# Designing a Nanobody Against a Two-Sided Site on a Bacterial Protein

An arginine is the most distinctive feature of this site. It lies in a strand of the target, a pathogenicity island protein from Bacillota, and offers a binder both a positive charge and an exposed backbone. The binder is a nanobody, whose three variable loops (CDR1, CDR2 and CDR3) make the contacts. Every structure and every binding outcome described here was computed, and none was measured in a laboratory.

Target sequence: MSQVKSKFAEIPTHYDTKDVCRIVNIKQHMLYMKHGLFPVDMYYSKGLLVYVYDKAESEECYKKWCERTLE

Starting nanobody: QVQLQESGGGLVQAGGSLKLSCTASGLTDDLELMGWFRQIARKKREFVASISTVFGYTNYLDSVKGRFIISRDDAKNTLYLQMNSLKPEDTAVYYCAARNYIDAATDAEDYDYWGQGTQVTVSS

The two are predicted to dock like this:
């Protein structure tokens, strides 16, 4: 049996809300993770799963998503 | 709770320019995307432009690219739409909209907060 190290184990347990942005699009979230970007938090709100990402770390993927070039 | 108030609408001749403003008040810290929609009588609200409040990245309806410029003043919590080279088909009620999530959205149903609208009329 092999162990797999969770990526969430290295995510901070606390973050300043000014340092993050929030998405609800699951395809965008999945493409972020494909590129090695992982959320710092996830929570349920008003019928939606919200994915919380560090602003600075997510900017490049966000730009590509907006330009429809994130693959 | 967030309140959005548009201003700057009016009557303008074709080829002219107009600058719309939208001031956000209330619990505005969570607003991550703002945009403009327009509604021509008996049609669905049409996406015009959006801007992320964090990164400043913009998105435009193809028919307004190069003519309309969306911008934001963070210090005033105010969204702008500079409309240049106006055409009669730009005549509509323009709505300010805002969203708590940064992922791009062109559907009106994805926006959380709305202003009351401002009329823009372009005459020949």
């Amino acid at each position: 049996m092999s162990q797999v190290k969770s990526k969430f184990a290295e995510i901070p347990t606390h973050y300043d809300t000014k340092d993050v942005c929030r998405i609800v699009n699951i395809k965008q979230h999945m493409l972020y993770m494909k590129h090695g970007l992982f959320p710092v938090d996830m929570y349920y709100s008003k019928g939606l799963l919200v994915y919380v990402y560090d602003k600075a770390e997510s900017e490049e993927c966000y730009k590509k998503w907006c330009e429809r070039t994130l693959e | 709770q967030v309140q959005l108030q548009e201003s700057g609408g009016g009557l303008v001749q074709a080829g002219g320019s107009l600058k719309l403003s939208c001031t956000a008040s209330g619990l505005t810290d969570d607003l991550e995307l703002m945009g403009w929609f327009r509604q021509i009588a008996r049609k669905k609200r049409e996406f015009v432009a959006s801007i992320s409040t964090v990164f400043g990245y913009t998105n435009y309806l193809d028919s307004v690219k190069g003519r309309f410029i969306i911008s934001r003043d963070d210090a005033k919590n105010t969204l702008y739409l500079q409309m240049n080279s106006l055409k009669p088909e730009d005549t509509a009620v323009y709505y300010c909209a805002a969203r708590n999530y940064i992922d791009a959205a062109t559907d009106a149903e994805d926006y959380d907060y709305w202003g009351q609208g401002t009329q823009v009329t372009v005459s020949s």

Residues are numbered sequentially along each chain. The arginine is target Arg22, flanked by Val20, Cys21 and Ile23 in its strand. Beside it runs a helix presenting target Lys55, Glu59, Tyr62, Lys63 and Cys66.

In the starting design, Glu32 (CDR1) formed a salt bridge with target Arg22, and its side chain also hydrogen-bonded to that residue's backbone. In CDR2, Ser52, Val54, Phe55 and Tyr57 covered the helix. In CDR3, Tyr101 packed against target Arg22, Val24 and Val50. Ile102 paired backbone to backbone with Arg22, and the side chain of Asp103 hydrogen-bonded to the backbone of target Val24 and Asn25.

Each candidate below was compared with the working design, meaning the best one so far.

## 1. Glu32→Trp / Phe55→Gln / Tyr57→His

This candidate replaced one CDR1 residue and two CDR2 residues, and it is predicted to impair binding. The working design stayed as it was. Phe55 had packed on target Lys55, Glu59 and Tyr62, and Tyr57 on Tyr62 and Lys63, while Glu32 held Arg22. The new side chains could not be placed with confidence. One likely cost is the exchange of aromatic Phe55 for polar glutamine, though the three effects cannot be separated.

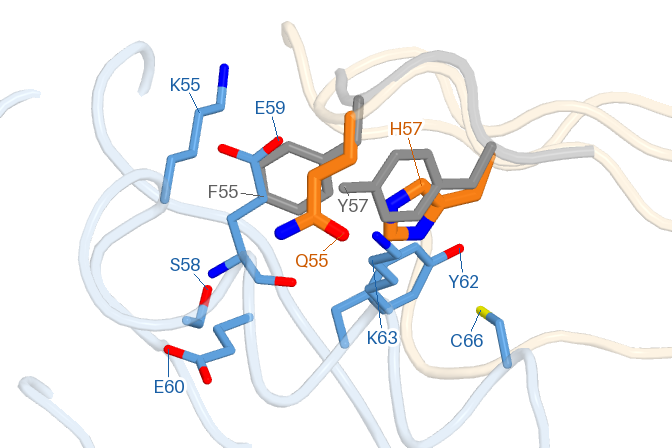
Phe55→Gln and Tyr57→His laid onto the earlier design's pose, with old side chains gray, new ones orange, and target residues including Lys55, Glu59, Tyr62 and Lys63 blue. In every panel, a dashed line is a polar contact in that particular model; the text counts only contacts that most of the models share.

## 2. Ile102→Trp / Asp103→Tyr

Two neighboring CDR3 residues were replaced by large aromatic ones. The candidate is strongly disfavored by the calculation and was not carried forward. Ile102 had packed on target Cys21 and Tyr62, and Asp103 had sat against Ile23, Val24 and Asn25. The model gave no reliable placement for either newcomer. Their bulk may simply have been too much for a closely packed stretch.

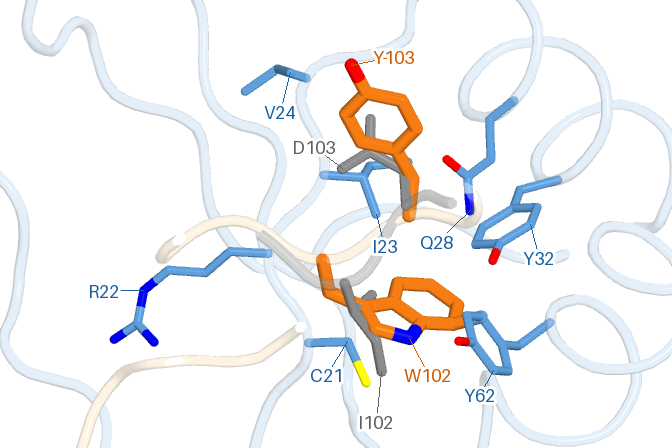
Ile102→Trp and Asp103→Tyr near target Arg22, Ile23, Val24 and Tyr62.

## 3. Glu32→Asp / Ser52→Glu / Phe55→Met

With these three replacements the candidate is expected to be a weaker binder, so the working design was kept. Asp32 retains the negative charge of Glu32 but is shorter, and may not have reached target Arg22 as well. Ser52 had packed on target Tyr62, and Phe55 on Lys55, Glu59 and Tyr62. The new contacts were too uncertain to read, and no single replacement can be blamed.

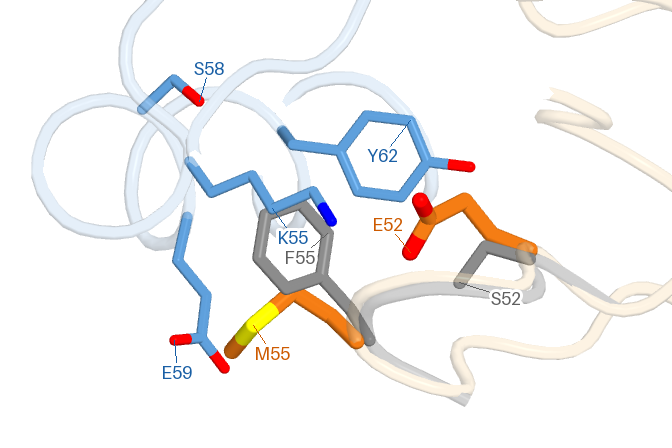
Ser52→Glu and Phe55→Met laid onto the earlier design's pose, near target Lys55, Ser58, Glu59 and Tyr62.

## 4. Tyr57→Leu / Ile102→Ser

This pair, one in CDR2 and one in CDR3, is predicted to be neutral, and the working design did not change. Leu57 still packed on target Tyr62, exchanging Lys63 for Cys66. Ser102 lost the packing on target Cys21, but Val54 of the binder picked that residue up. The backbone hydrogen bonds from position 102 to target Arg22 and Tyr62 survived, which probably helped to hold the binding level.

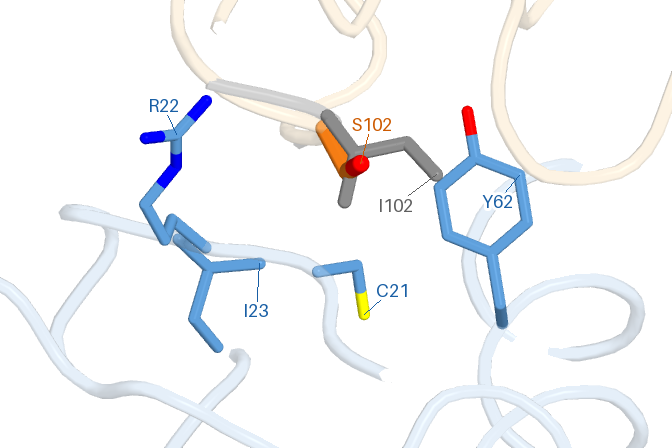
Ile102→Ser near target Cys21, Arg22, Ile23 and Tyr62.

## 5. Ser52→Ala / Ala104→Leu

Here a CDR2 serine became alanine and a CDR3 alanine became leucine. The candidate is predicted to improve binding and became the working design. Ala52 kept the packing on target Tyr62. Position 104, which previously had no steady contact, now packed on target Cys66, while Asp103 lost its packing on Asn25. The added nonpolar contact from Leu104 is a plausible source of the gain, though the two replacements were never tested apart.

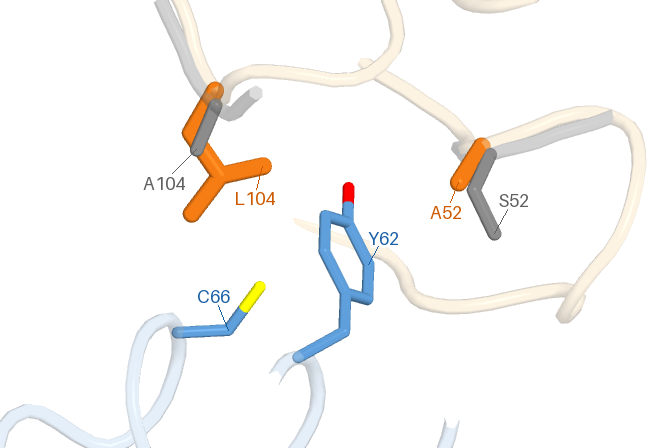
Ser52→Ala and Ala104→Leu near target Tyr62 and Cys66.

## 6. Arg99→Tyr / Asn100→Gly / Tyr101→Met

Three consecutive CDR3 residues were replaced, and the result is predicted to be highly deleterious. The working design stood. Arg99 and Asn100 had made only marginal contact with target Val24 and Arg22, whereas Tyr101 packed firmly on Arg22, Val24 and Val50. None of the replacements had a dependable modelled position. Glycine may have made the loop more flexible, but the contacts do not show which change mattered most.

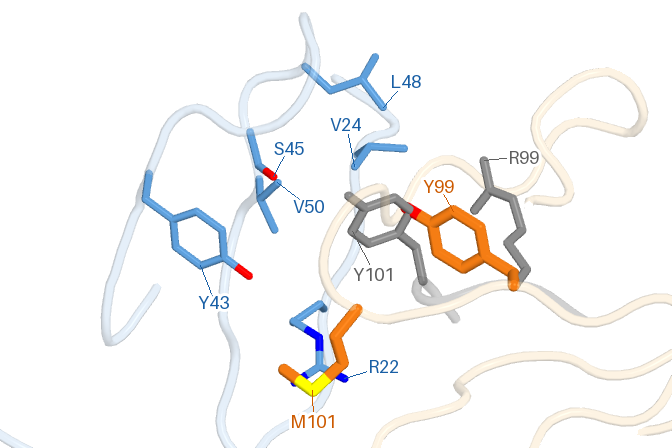
Arg99→Tyr and Tyr101→Met laid onto the earlier design's pose, near target Arg22, Val24, Tyr43 and Val50.

## 7. Glu32→Ser / Tyr101→His / Leu104→Lys

This candidate changed CDR1 once and CDR3 twice. It is expected to be a much weaker binder, and it was set aside. Before the change, Glu32 bridged to target Arg22, Tyr101 packed on Arg22, Val24 and Val50, and Leu104 packed on Cys66. Afterward the model was unsure of all three positions. Lysine brings a charge to a spot where leucine had made a nonpolar contact, which may be part of the loss.

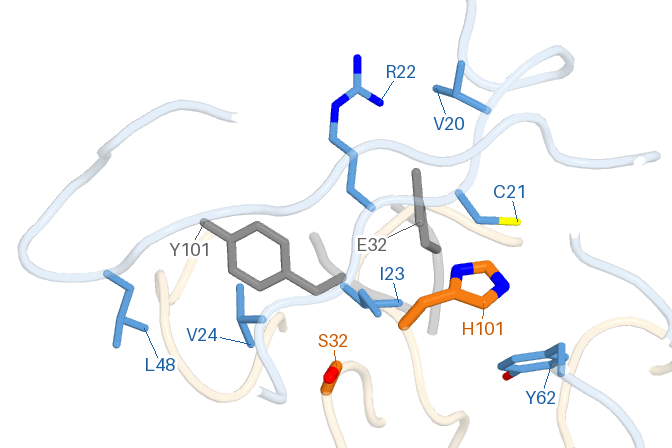
Glu32→Ser and Tyr101→His near target Val20, Arg22, Val24 and Tyr62.

## 8. Glu32→Arg / Phe55→Gly / Tyr101→Ala

One residue in each CDR was replaced, and the calculation disfavored the outcome heavily. Nothing was carried forward. The glutamate had formed a salt bridge with target Arg22; an arginine in its place would set two positive charges near each other, a likely source of repulsion. Phe55 and Tyr101 also gave up large side chains that had packed on the helix and the strand, so the blame stays shared. The new contacts were not confidently modelled.

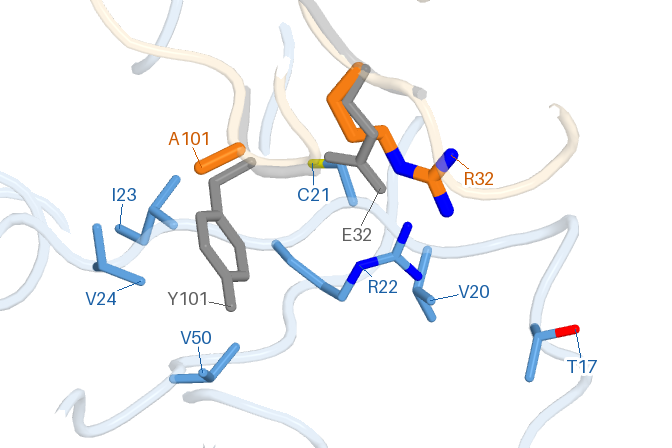
Glu32→Arg and Tyr101→Ala laid onto the earlier design's pose, near target Val20, Arg22, Val24 and Val50.

## 9. Ala52→Gly / Asp103→Lys

A small CDR2 residue became smaller, and a CDR3 acid became a base. Binding is predicted to be severely impaired, and the working design was retained. Asp103 had packed on target Ile23 and Val24, with side-chain hydrogen bonds to the backbone of Val24 and Asn25. Lys103 had no trustworthy placement. Reversing the charge close to target Arg22 is a reasonable suspect, although Ala52, which had packed on Tyr62, changed as well.

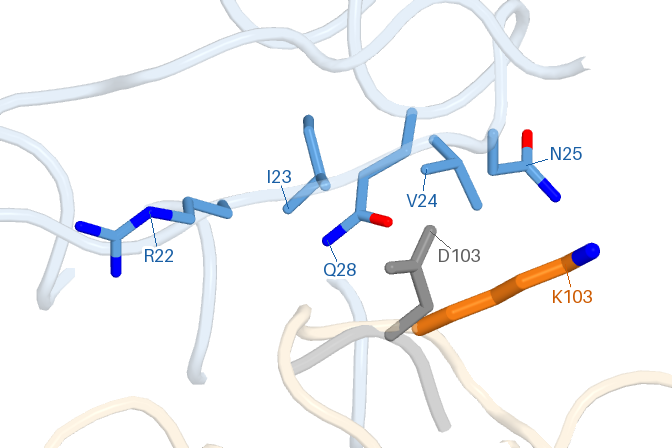
Asp103→Lys near target Arg22, Ile23, Val24 and Asn25.

## 10. Asp30→Thr / Phe55→Ser

The candidate with these CDR1 and CDR2 replacements is predicted to be strongly deleterious, leaving the working design in place. Asp30 had formed a salt bridge with target Arg22, which threonine, being uncharged, cannot do. Phe55 had packed on target Cys21, Lys55, Glu59 and Tyr62, and serine is far smaller. The modelled contacts of both new residues were unclear, so the two losses cannot be weighed against each other.

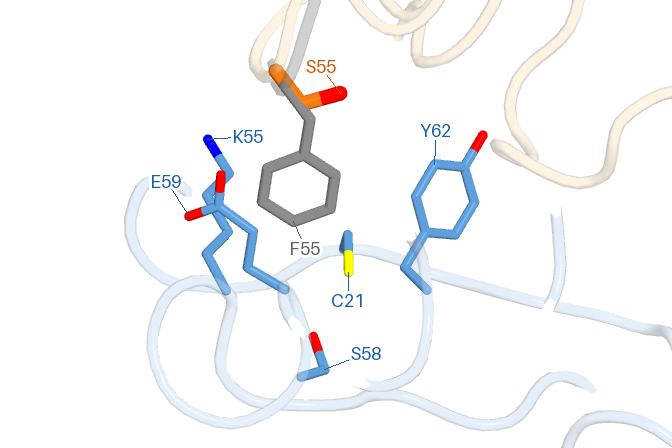
Phe55→Ser laid onto the earlier design's pose, near target Cys21, Lys55, Glu59 and Tyr62.

## 11. Glu32→Gln / Asn100→Trp / Tyr101→Ile

This candidate, with one CDR1 and two CDR3 replacements, is favored by the calculation and became the new working design. Gln32 gave up the salt bridge with target Arg22, but its side chain hydrogen-bonded to the backbone of Val20 and Arg22. Asp30 lost its salt bridge too. Trp100, where asparagine had made little contact, packed on target Arg22, Tyr43, Ser45, Lys46 and Val50. Ile101 kept Arg22 and Val24 but left Val50. The broad tryptophan surface probably contributed, but the trio was tested only together.

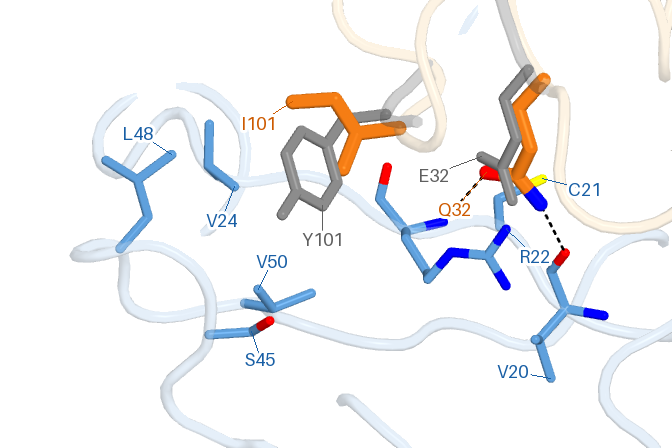
Glu32→Gln and Tyr101→Ile near target Val20, Arg22, Val24 and Val50.

## 12. Ile101→Tyr / Leu104→Asp

Tyrosine returned to position 101 while position 104 gained an acid. The combination is expected to be a weaker binder, and the working design held. Tyr101 packed on target Arg22 and Val24 and even added Leu48. Asp104, however, lost the packing on target Cys66 and only grazed Trp65 and Arg68. Replacing a nonpolar side chain with a charged one there is the likelier cost.

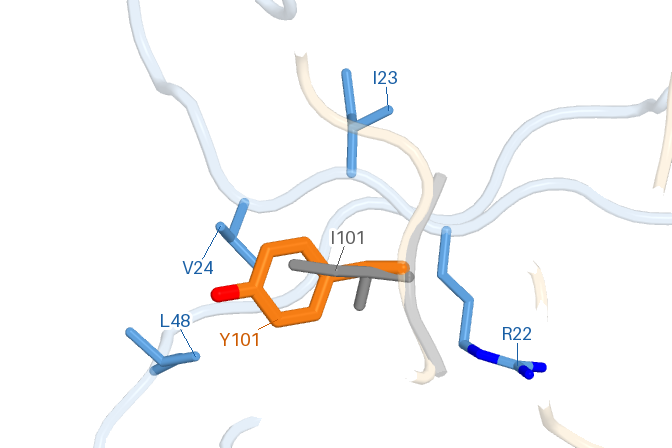
Ile101→Tyr near target Arg22, Ile23, Val24 and Leu48.

## 13. Tyr57→His / Ile102→Ala

With one replacement in CDR2 and one in CDR3, this candidate is predicted to be beneficial, and it was adopted as the working design. His57 packed on target Lys63 and Cys66, where Tyr57 had touched Tyr62 and Cys66. Ala102 dropped the contact with Cys21 but still packed on Tyr62, and its backbone hydrogen bonds to Arg22 and Tyr62 remained. These contacts show why the smaller residue could be tolerated; they do not explain the improvement.

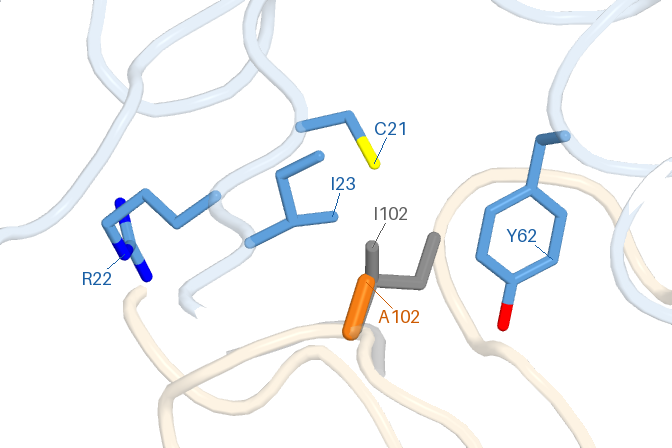
Ile102→Ala near target Cys21, Arg22, Ile23 and Tyr62.

## 14. Leu33→Ile / Phe55→Lys / Leu104→Lys

These replacements, one in each CDR, are predicted to impair binding greatly, and the working design was left alone. Leu33 had made only slight contact with target Tyr62. Phe55 had packed on Cys21, Lys55, Glu59 and Tyr62, and Leu104 on Cys66. None of the new residues was placed convincingly. A lysine at position 55 would bring positive charge toward target Lys55, a probable penalty, but Lys104 may have hurt as well.

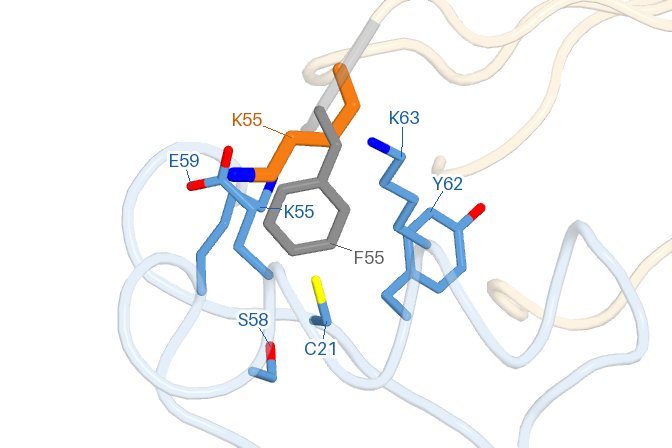
Phe55→Lys near target Lys55, Glu59, Tyr62 and Lys63.

## 15. Gln32→Arg / Phe55→Tyr

The candidate carrying this CDR1 and CDR2 pair is expected to be a far weaker binder, and it was dropped. Gln32 had used its side chain to hydrogen-bond to the backbone of target Val20 and Arg22. Arginine there again places positive charge near Arg22, the more obvious problem. Tyr55 stays aromatic, and its own effect cannot be isolated, since neither replacement had a confident modelled position.

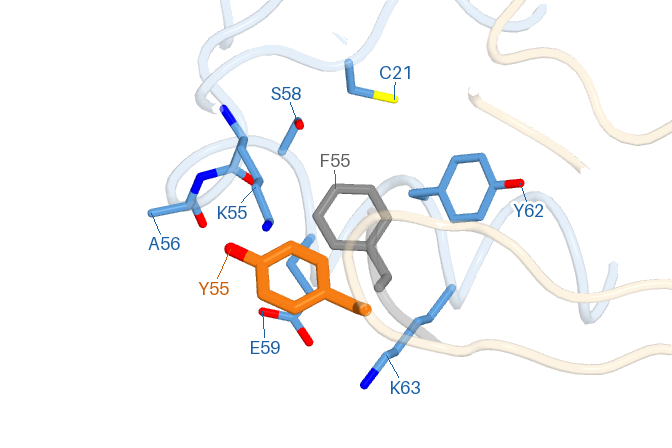
Phe55→Tyr laid onto the earlier design's pose, near target Cys21, Lys55, Glu59 and Tyr62.

## 16. Asp29→Tyr / Phe55→Tyr / Trp100→Asp

One residue in each CDR was replaced, and the candidate is disfavored by the calculation; the working design persisted. Some contacts were gained. Tyr29 packed on target Thr17, and Tyr55 kept the packing of Phe55 while its side chain hydrogen-bonded to Ser58 and to the backbone of Lys55. Asp100 formed a salt bridge with target Lys46 and kept the backbone hydrogen bond to Arg22, but the wide packing of Trp100 was gone. That loss may have outweighed the gains.

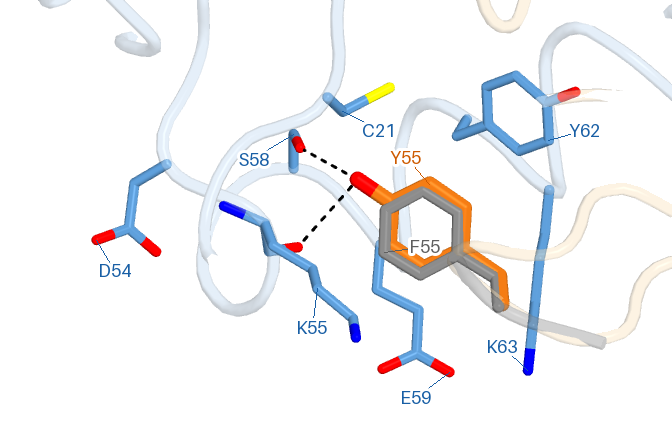
Phe55→Tyr near target Cys21, Lys55, Ser58, Glu59 and Tyr62.

## 17. Asp30→Met / Asp103→Gln

Two acids, one in CDR1 and one in CDR3, gave way to uncharged residues. The effect is predicted to be heavily deleterious, so neither was kept. Yet the contacts changed little. Met30 retained the backbone hydrogen bond to target Arg22, and the side chain of Gln103 still hydrogen-bonded to the backbone of Val24 and Asn25, trading the packing on Ile23 for Asn25. The contacts alone do not account for so large a drop; losing two negative charges near Arg22 might.

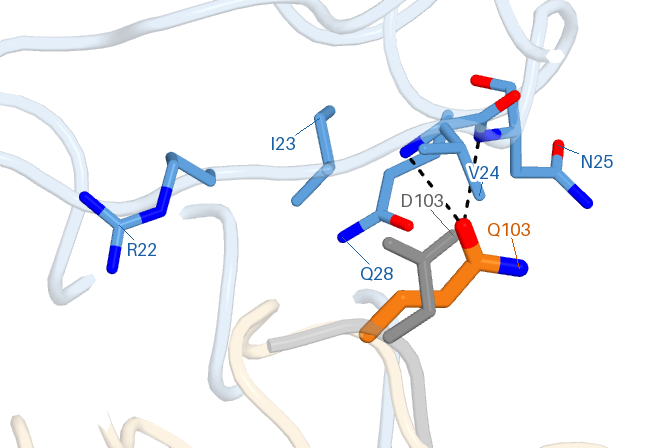
Asp103→Gln near target Arg22, Ile23, Val24 and Asn25.

## 18. Leu33→Arg / Val54→Ser

This CDR1 and CDR2 pair is predicted to impair binding, and the working design remained in force. Arg33 gained a hydrogen bond to target Tyr62. Ser54 packed on target Lys55 but lost the backbone hydrogen bond that Val54 had made to it. Nearby, Phe55 lost its packing on Cys21 and His57 its packing on Lys63. Exchanging two nonpolar residues for polar ones may have disturbed the fit, though their shares are unknown.

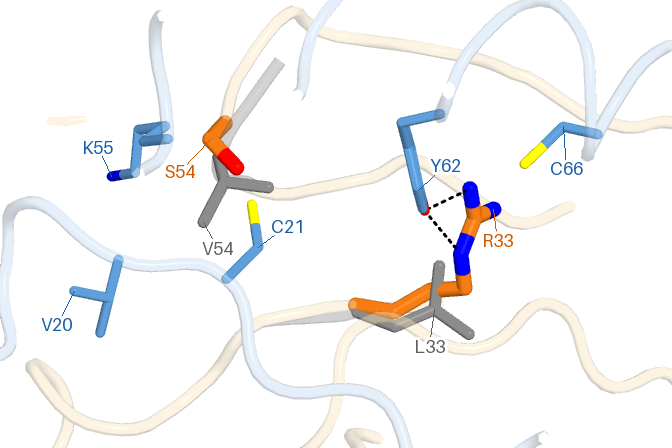
Leu33→Arg and Val54→Ser near target Cys21, Lys55, Tyr62 and Cys66.

## The Best Design

The best design overall was the working design adopted with Tyr57→His / Ile102→Ala. It also carries Ser52→Ala / Ala104→Leu and Glu32→Gln / Asn100→Trp / Tyr101→Ile. It is predicted to be a much stronger binder than the starting design, with moderate confidence in its modelled interface.

Final nanobody: QVQLQESGGGLVQAGGSLKLSCTASGLTDDLQLMGWFRQIARKKREFVASIATVFGHTNYLDSVKGRFIISRDDAKNTLYLQMNSLKPEDTAVYYCAARWIADLATDAEDYDYWGQGTQVTVSS

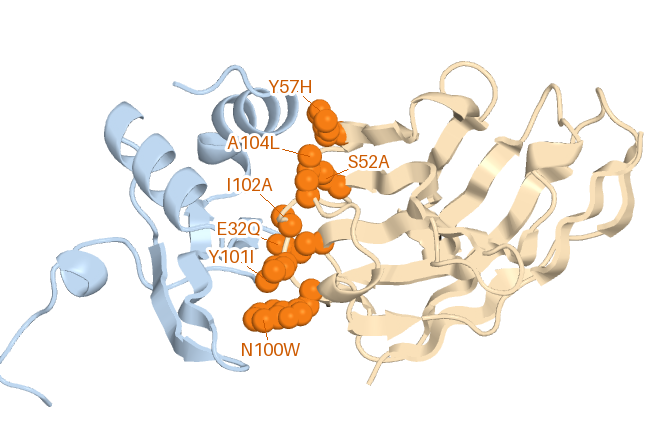
The whole final complex, with the target pale blue, the binder pale orange, and the side chains that differ from the start shown as orange spheres.

## What This Target Wants From a Binder

The predictions favor a binder that grips the strand around target Arg22 and the helix around Tyr62 together. At position 32, glutamine's side-chain hydrogen bonds to the strand backbone suit the site. Arginine there appeared only in candidates with large predicted losses. Asp30 and Asp103 are best left as they are, since every candidate that replaced either one fell far behind, always alongside another change.

On the helix, position 55 calls for a large aromatic side chain. Phenylalanine was never bettered, and small, polar or charged substitutes all sat in losing combinations. Tyrosine kept the packing in one model, so its own merit is unsettled. Position 52 suits a small residue such as alanine, and histidine is acceptable at 57.

In CDR3, tryptophan at 100 offers broad packing, and isoleucine at 101 fits beside target Arg22 and Val24. Position 102 works mainly through its backbone: alanine and serine were tolerated, while tryptophan came with a large loss. Position 104 favors nonpolar leucine against target Cys66, and candidates with lysine or aspartate there did worse. Most replacements were tested in company, so these preferences are best treated as hypotheses to test one at a time.